The target is the Ycf40 protein of Cyanidioschyzon merolae.

Target sequence: MLVIYINGHLTLFKRVMTLQELLDFLKAPLHLITVELNGKVVPSGQWKSISLKSRDRLEIITFAPGG

Starting nanobody, numbered sequentially along the chain: QVQLVESGGGLVQAGDSLRLSCAASGRTDNILAMGWFRQALGKEREFVAVIVWSDGSPYYTDSVKGRFTISRDNAKNTVYLQMNSLKPEDTAVYYCARADGDFVTISKPGSPNIYWGQGTQVTVSS

A model of the two together, with the target as the first chain:
Amino acid sequence: MLVIYINGHLTLFKRVMTLQELLDFLKAPLHLITVELNGKVVPSGQWKSISLKSRDRLEIITFAPGG
Amino acid sequence: QVQLVESGGGLVQAGDSLRLSCAASGRTDNILAMGWFRQALGKEREFVAVIVWSDGSPYYTDSVKGRFTISRDNAKNTVYLQMNSLKPEDTAVYYCARADGDFVTISKPGSPNIYWGQGTQVTVSS
């Protein structure tokens, strides 16, 4: 069980995931986002090596082209 | 067929305590979590507390931390909300919620994997 905050919303998953797996599950636009984990920016090269744990706080910031 | 039966609401004064309970019926082997939302007059339904069914881990919205305690009784498939030090801003209809399956976002109403009770009124007068 993984219980994390995503953009301030509590989200429950029945299985553990890496940050990359979570972003893929959410279908996030990977080339348009910045990801902060517990207040620190995480470069995209590290997303596959980070295992999320319960009570982690994830901020996904999406850049809106032209707007 | 999932049914949720809430009880324990009422009219109290600021500083008082109330205990809400909610019993789940139907298939109970697929419960991911149970918890409570509330809706004040003229506002949208908001998250209050949830308990993970597998291990009993509690999670709370910030405004109730230290005052409310969520707990469960696995044998009765029942979730409880102990509400202490109640404030007028806690006045709302409190809804029991049950999340089933493999994934749920605890956010505003409309999530398809959440079942809701009918609600119980909690009124806190100053």

All structures and binding outcomes here were computed, and none was tested by experiment.

Once D102E, V104D and I106G were adopted in the first round, the binder was predicted to bind about as before, so the starting design remained the running best. The original CDR3 residues had formed backbone hydrogen bonds with target K14, L12 and L10, respectively, much as neighboring strands do in a sheet, and D102 had a salt bridge to K14. The variant could not be placed reliably, so the tie was weak evidence that these side chains were dispensable.

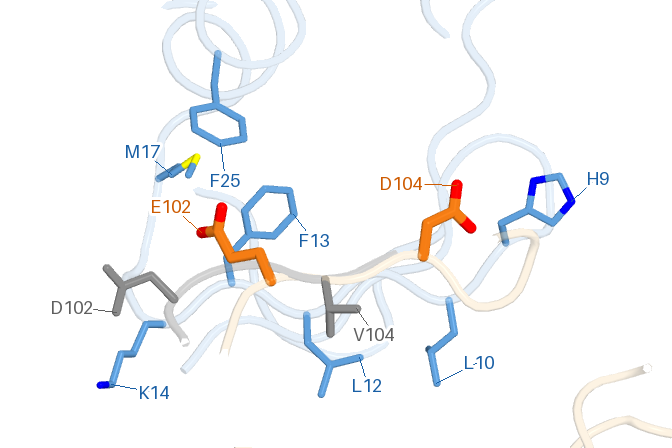
D102E and V104D, with the variant laid onto the earlier pose near target L12, F13 and K14, showing old side chains in gray, new ones in orange and target residues in blue. Dashes in these pictures mark polar contacts in a single prediction; only those that persist from model to model count as bonds in the text.

Bearing I106F and G110S in CDR3, the binder was predicted to bind more strongly, and both edits entered the running best. Like the isoleucine, F106 lay against target L10 and L12 and hydrogen-bonded to the L10 backbone. Position 110 made no lasting contact in either form. A broad aromatic ring may have covered the leucines better, though the two edits were not separated.

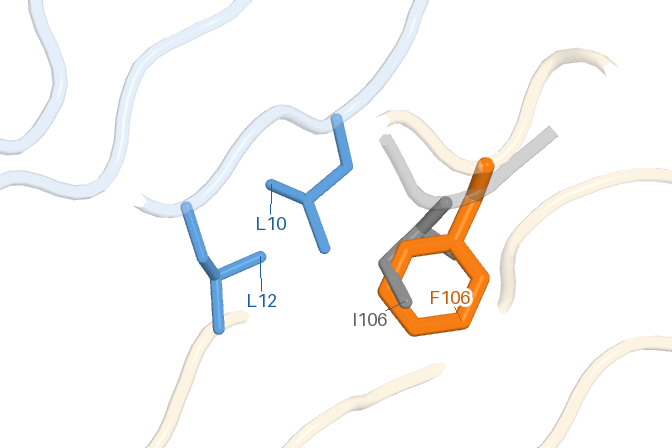
I106F beside target L10 and L12.

For G101E and S107V, both in CDR3, the predicted verdict was unfavorable, and the pair was dropped. Position 101 still only grazed target K14, and position 107 still rested on target H9. The losses came nearby: binder D102 gave up its salt bridge and backbone bond to K14, and binder V104 its packing against target L12. Adding an acid near a lysine had apparently disturbed the existing pairing rather than reinforced it, although the valine could also have shifted the loop.

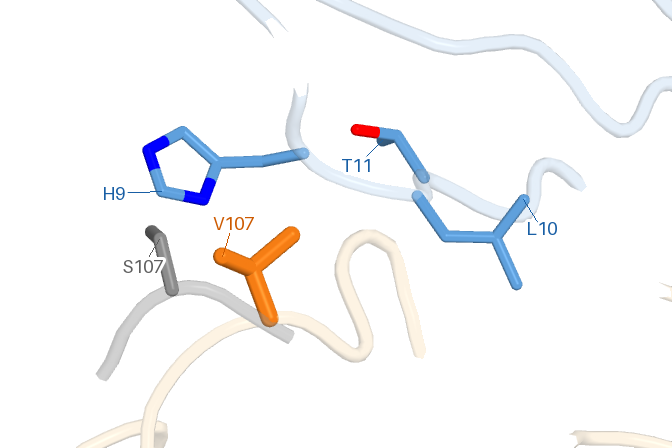
S107V beside target H9, L10 and T11.

With F103G, V104I and F106S in place, predicted binding was far weaker, and the running best stood. Binder F103 had met target T11, F13 and F25, while V104 and F106 had covered the target's leucines. No reliable pose emerged for the variant, but removing both rings plausibly took away much of the loop's nonpolar contact surface.

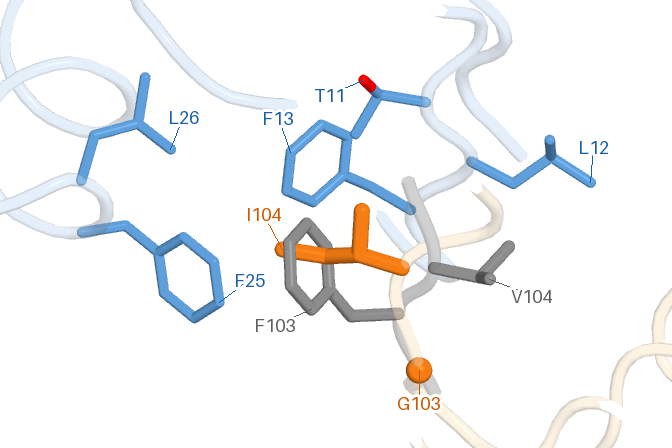
V104I and F103G near target T11, L12, F13, F25 and L26.

Carrying A33G in CDR1, V50I in CDR2 and F103Y in CDR3, the binder was predicted to bind far more strongly, and it became the running best. Position 33 only brushed target L12 before and after. The longer I50 reached L12 as well as target L10, and Y103 added target L26 to the ring's contacts with T11, F13 and F25. Binder T105 gained packing against T11, while V104 lost its packing against L12. Slightly larger side chains seemed to fill the interface better, but no single edit could claim the gain.

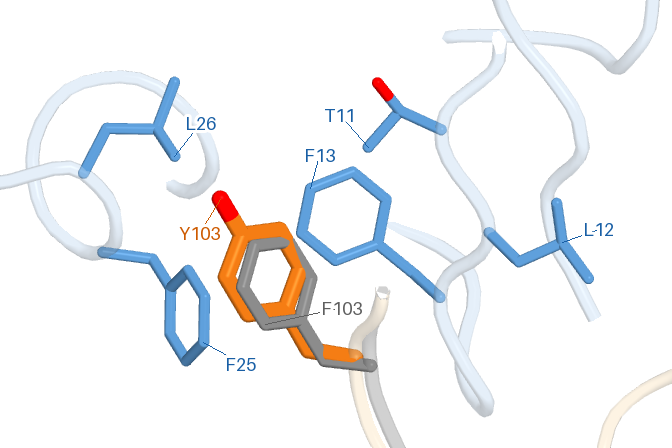
F103Y among target T11, F13, F25 and L26.

The predicted verdict on Y59P, G101A and Y103F was strongly unfavorable, and all were discarded. Binder Y59, in CDR2, had lain against target V3, S54 and R55, well away from the patch under Y103. The variant's placement was too uncertain to read new contacts. Proline lacks both tyrosine's broad ring and a backbone NH, so it was a plausible cause, though not an isolated one.

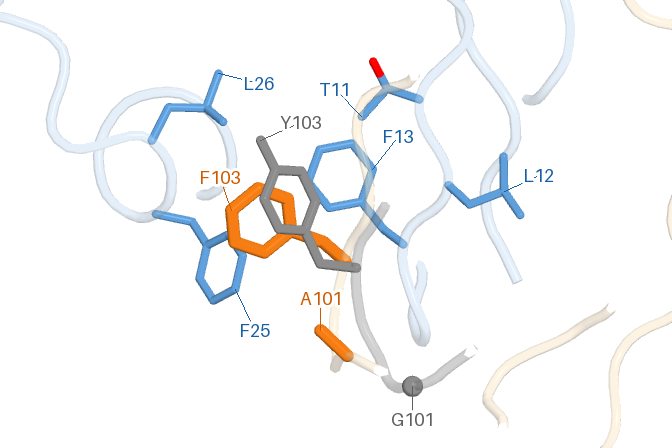
Y103F and G101A near target T11, F13, F25 and L26.

Once L32M, T105E and F106W were introduced, the modelled binding was looser, and the running best was kept. In CDR1, M32 retained target M1 and L12 but traded K14 for F13. Binder T105 had hydrogen-bonded to target T11 and sat against it, whereas E105 merely skimmed L10 and T11. W106 preserved the contacts with L10. Binder S107 and K108 gained contacts with target H9, but these evidently did not offset the losses, which included binder I50's contact with L10.

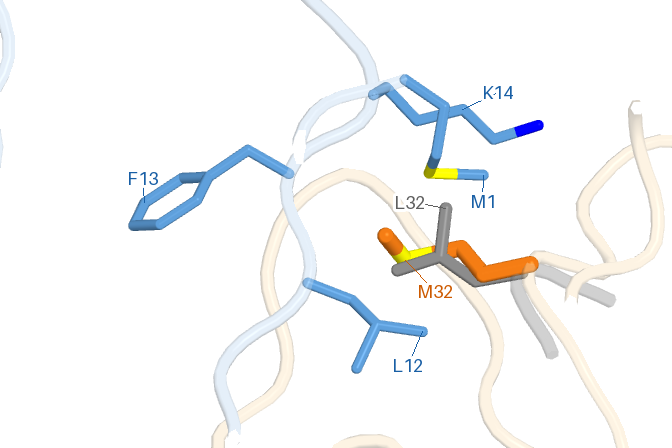
L32M beside target M1, L12, F13 and K14.

Bearing F106V and S107T, the binder was expected to bind far less strongly, and neither edit was retained. V106 kept the backbone bond to target L10 and touched both L10 and L12, and T107 added a hydrogen bond to target H9. Elsewhere, binder Y59 moved from target S54 toward L10, I50 lost L10, and D102 lost its packing against target K14. Local gains could thus accompany what appeared to be a poorer fit overall.

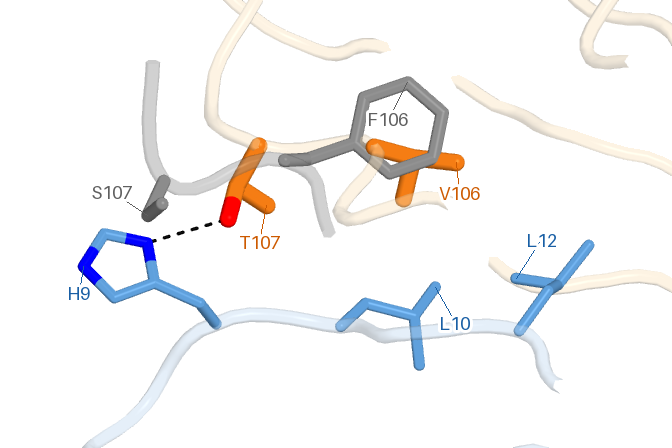
F106V and S107T beside target H9, L10 and L12.

For I50V with Y103G, the computed verdict was strongly unfavorable, leaving the running best unchanged. The shorter V50 reached target L10 but no longer L12. Glycine, having no side chain, only grazed target L12, F13 and F25, where tyrosine had spanned T11, F13, F25 and L26. Both edits removed nonpolar contact, the likely reason for the drop.

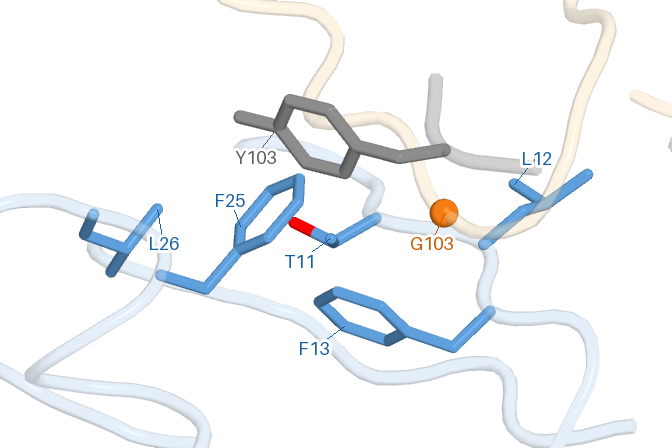
Y103G near target T11, F13, F25 and L26.

With Y59W and Y103Q adopted, the binder was predicted to hold the target far more loosely, and the variant was set aside. W59 kept the contacts with target V3, S54 and R55, but binder P58 lost its backbone hydrogen bond to R55, and binder K65 came close to that like-charged arginine. Q103 retained target F13 and F25 while losing T11 and L26. A flexible amide was probably a poor substitute for a ring on this nonpolar patch.

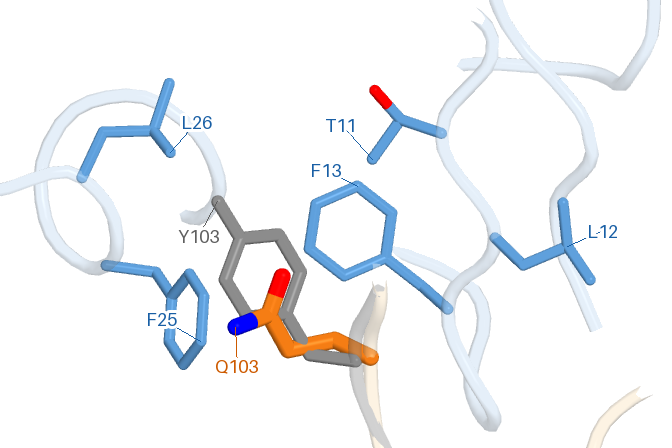
Y103Q near target T11, F13, F25 and L26.

Carrying P58I and V104I, the binder had far weaker predicted binding and did not replace the running best. Both original residues had contributed through the backbone, P58 in CDR2 bonding to target R55 and V104 to target L12. The variant yielded no trustworthy pose. Losing proline's rigidity or crowding position 104 might have disturbed those bonds, but the contacts could not settle this.

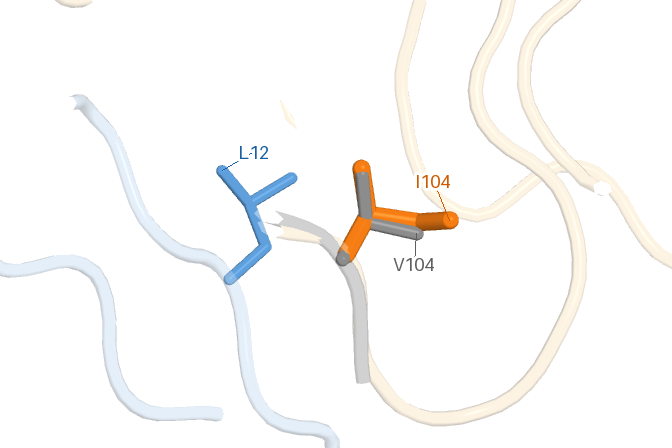
V104I beside target L12.

The predicted verdict on G101K, D102Y and S107D was strongly unfavorable, and they were not carried forward. Y102 kept the backbone bond and packing with target K14 but could not form the salt bridge. K101 only brushed K14, and D107 stayed against target H9. Removing an acid and adding a base beside the target's lysine probably made the electrostatics less suitable.

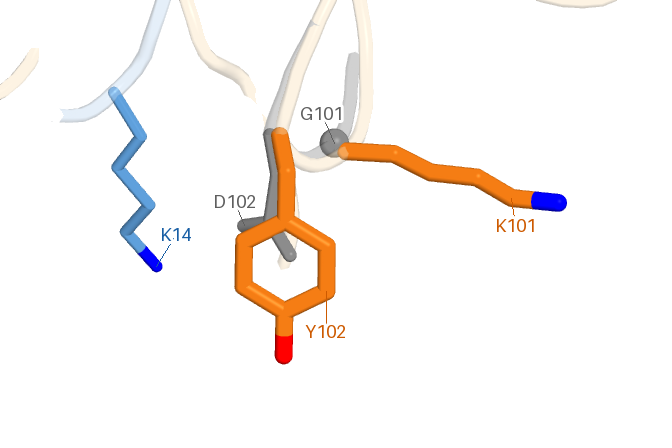
D102Y and G101K beside target K14.

Once T105I and S107A were made, the binder was modelled as binding more loosely, so both were dropped. I105 still lay against target T11 but had no hydroxyl to maintain the hydrogen bond, while A107 still met target H9. Binder Y103 also lost target T11 and L26. This suggested that threonine's small polar side chain helped to position the neighboring ring.

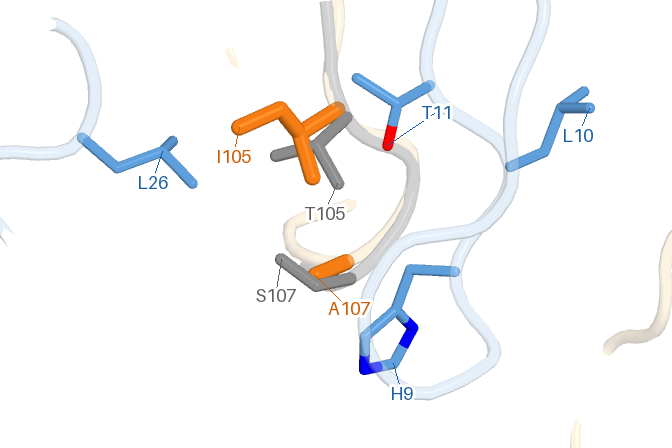
T105I and S107A near target H9, T11 and L26.

Bearing L32I, I50V and Y103G, the binder was predicted to bind far less strongly, and the running best stayed. I32 kept target M1, L12 and K14 and added F13. As in the earlier round with the other two edits, V50 fell short of L12 and G103 left the patch around target F25 nearly bare. Binder D102 also lost its packing against K14. The extra CDR1 contact did not rescue the pair.

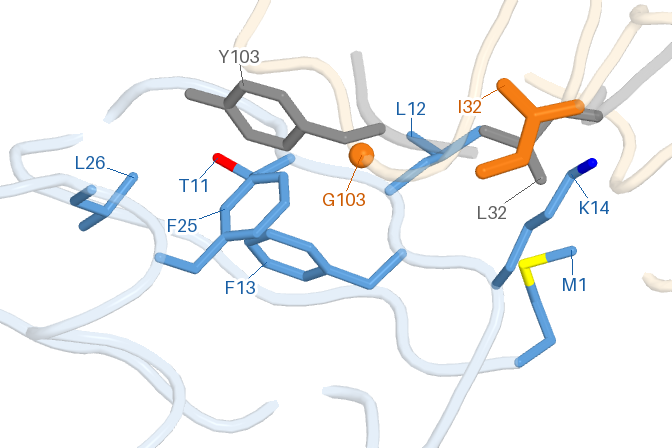
L32I and Y103G near target M1, F13, K14 and F25.

For I50S and S54I, both in the binder's CDR2, the computed verdict was strongly unfavorable, and the pair was rejected. I50 had covered target L10 and L12, whereas binder S54 had only skimmed target M1. The variant could not be positioned with confidence. A small polar serine would be expected to cover the leucines poorly, although the new isoleucine's role remained unknown.

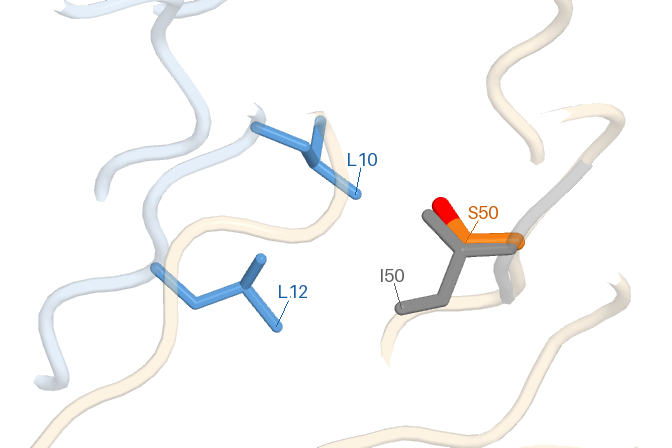
I50S, with the variant laid onto the earlier pose beside target L10 and L12.

With Y103F and F106V in place, predicted binding was far looser, and the running best held. F103 kept target F13 and F25 but lost T11 and L26. V106 preserved the contacts with target L10, yet binder I50 lost both L10 and L12, and binder Y59 again shifted from target S54 toward L10. Both variants with V106 showed that shift, hinting that the ring at 106 helped to seat CDR2.

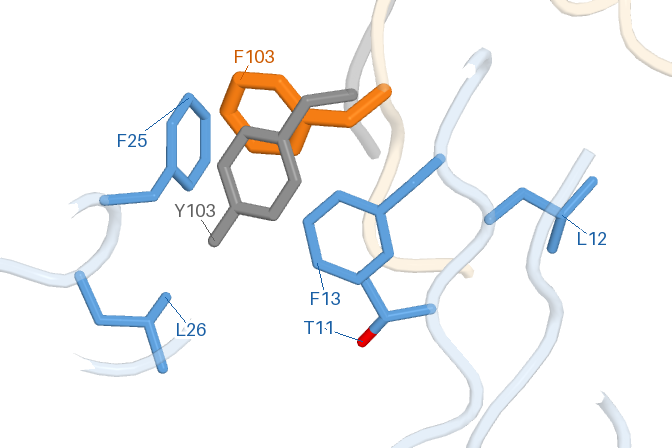
Y103F among target T11, F13, F25 and L26.

Carrying S107R and N113G in CDR3, the binder was predicted to bind more strongly and became the running best. R107 rested against target H9, as serine had, and position 113 had no persistent target contact before or after. Arginine can stack against a histidine ring, and glycine can ease a loop's turn, but the contacts did not explain the gain.

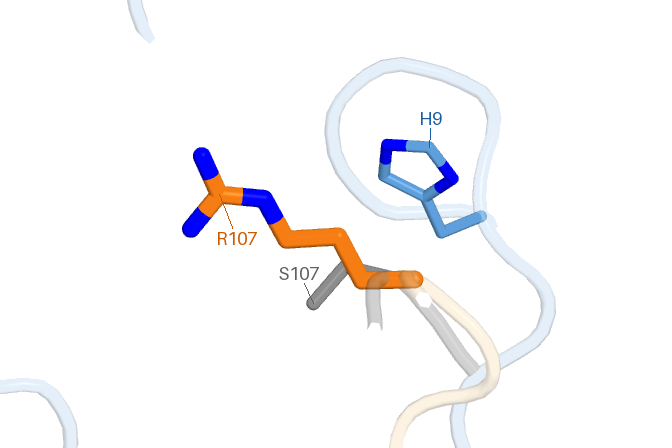
S107R beside target H9.

The predicted verdict on Y103H and T105D was strongly unfavorable, and neither was kept. The smaller H103 ring met target F13 and F25 but missed T11 and L26. D105 touched T11 without threonine's hydrogen bond. Binder F106 picked up target L12, apparently too little to compensate for the weakened hold around T11.

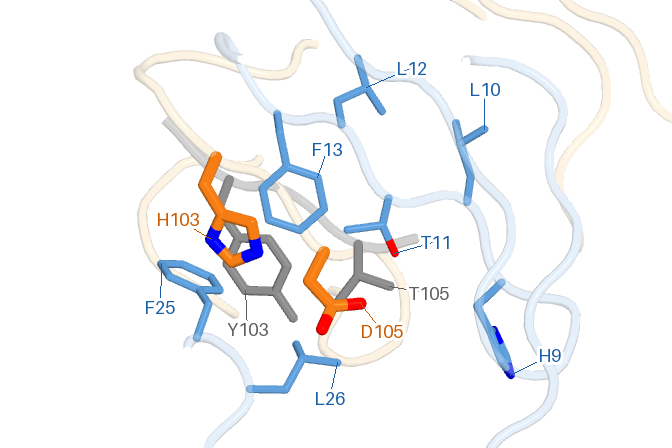
Y103H and T105D near target T11, F13, F25 and L26.

Once L32N and F106Y were adopted, the binder was expected to bind far more loosely, and the running best remained. Binder L32 had nestled against target M1, L12 and K14, and F106 against target L10. No dependable pose was obtained. Both edits brought polar groups to largely nonpolar contacts, where shedding water may have been costly.

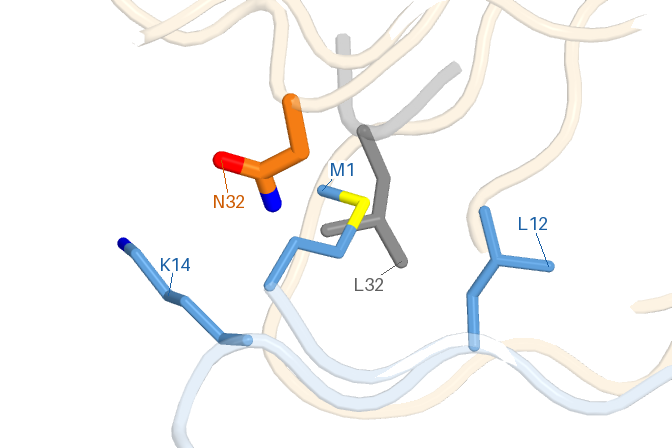
L32N near target M1, L12 and K14.

The best design overall came from the seventeenth round and carried A33G, V50I, F103Y, I106F, S107R, G110S and N113G. Its predicted binding was far better than that of the starting nanobody, and its modelled interface was confident.

Final sequence: QVQLVESGGGLVQAGDSLRLSCAASGRTDNILGMGWFRQALGKEREFVAIIVWSDGSPYYTDSVKGRFTISRDNAKNTVYLQMNSLKPEDTAVYYCARADGDYVTFRKPSSPGIYWGQGTQVTVSS

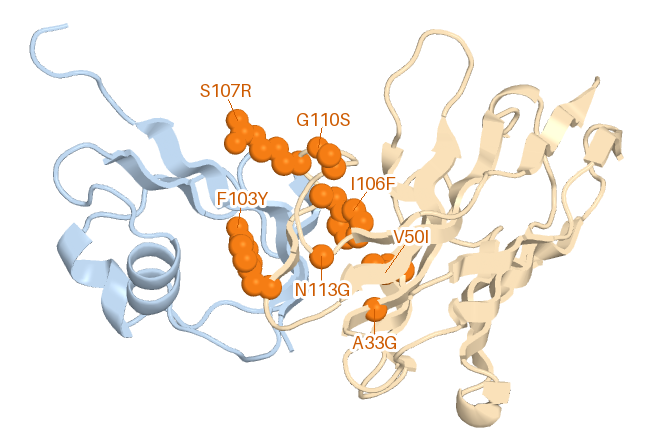
The final complex, with the target in pale blue, the binder in pale orange and side chains that differ from the start as orange spheres.

The predictions favored a CDR3 running alongside the target's strand, with binder positions 102, 104 and 106 making backbone hydrogen bonds to target K14, L12 and L10. Along that loop, they preferred an acid at 102 for K14, tyrosine at 103 to span target T11, F13, F25 and L26, threonine at 105 to hydrogen-bond with T11, and phenylalanine at 106 over L10. Arginine at 107 suited target H9, though it was only tried together with N113G. Outside CDR3, the favored binder had nonpolar L32 and I50 against target M1, L10 and L12, with P58 and Y59 holding the region around target R55.

The predictions argued against shrinking the side chains at 50 and 103, giving up the ring at 106 or the hydroxyl at 105, putting polar groups against the target's leucines, and adding charge at 101. Because edits always came in groups, these preferences were inferences, best supported where the same pattern recurred across rounds.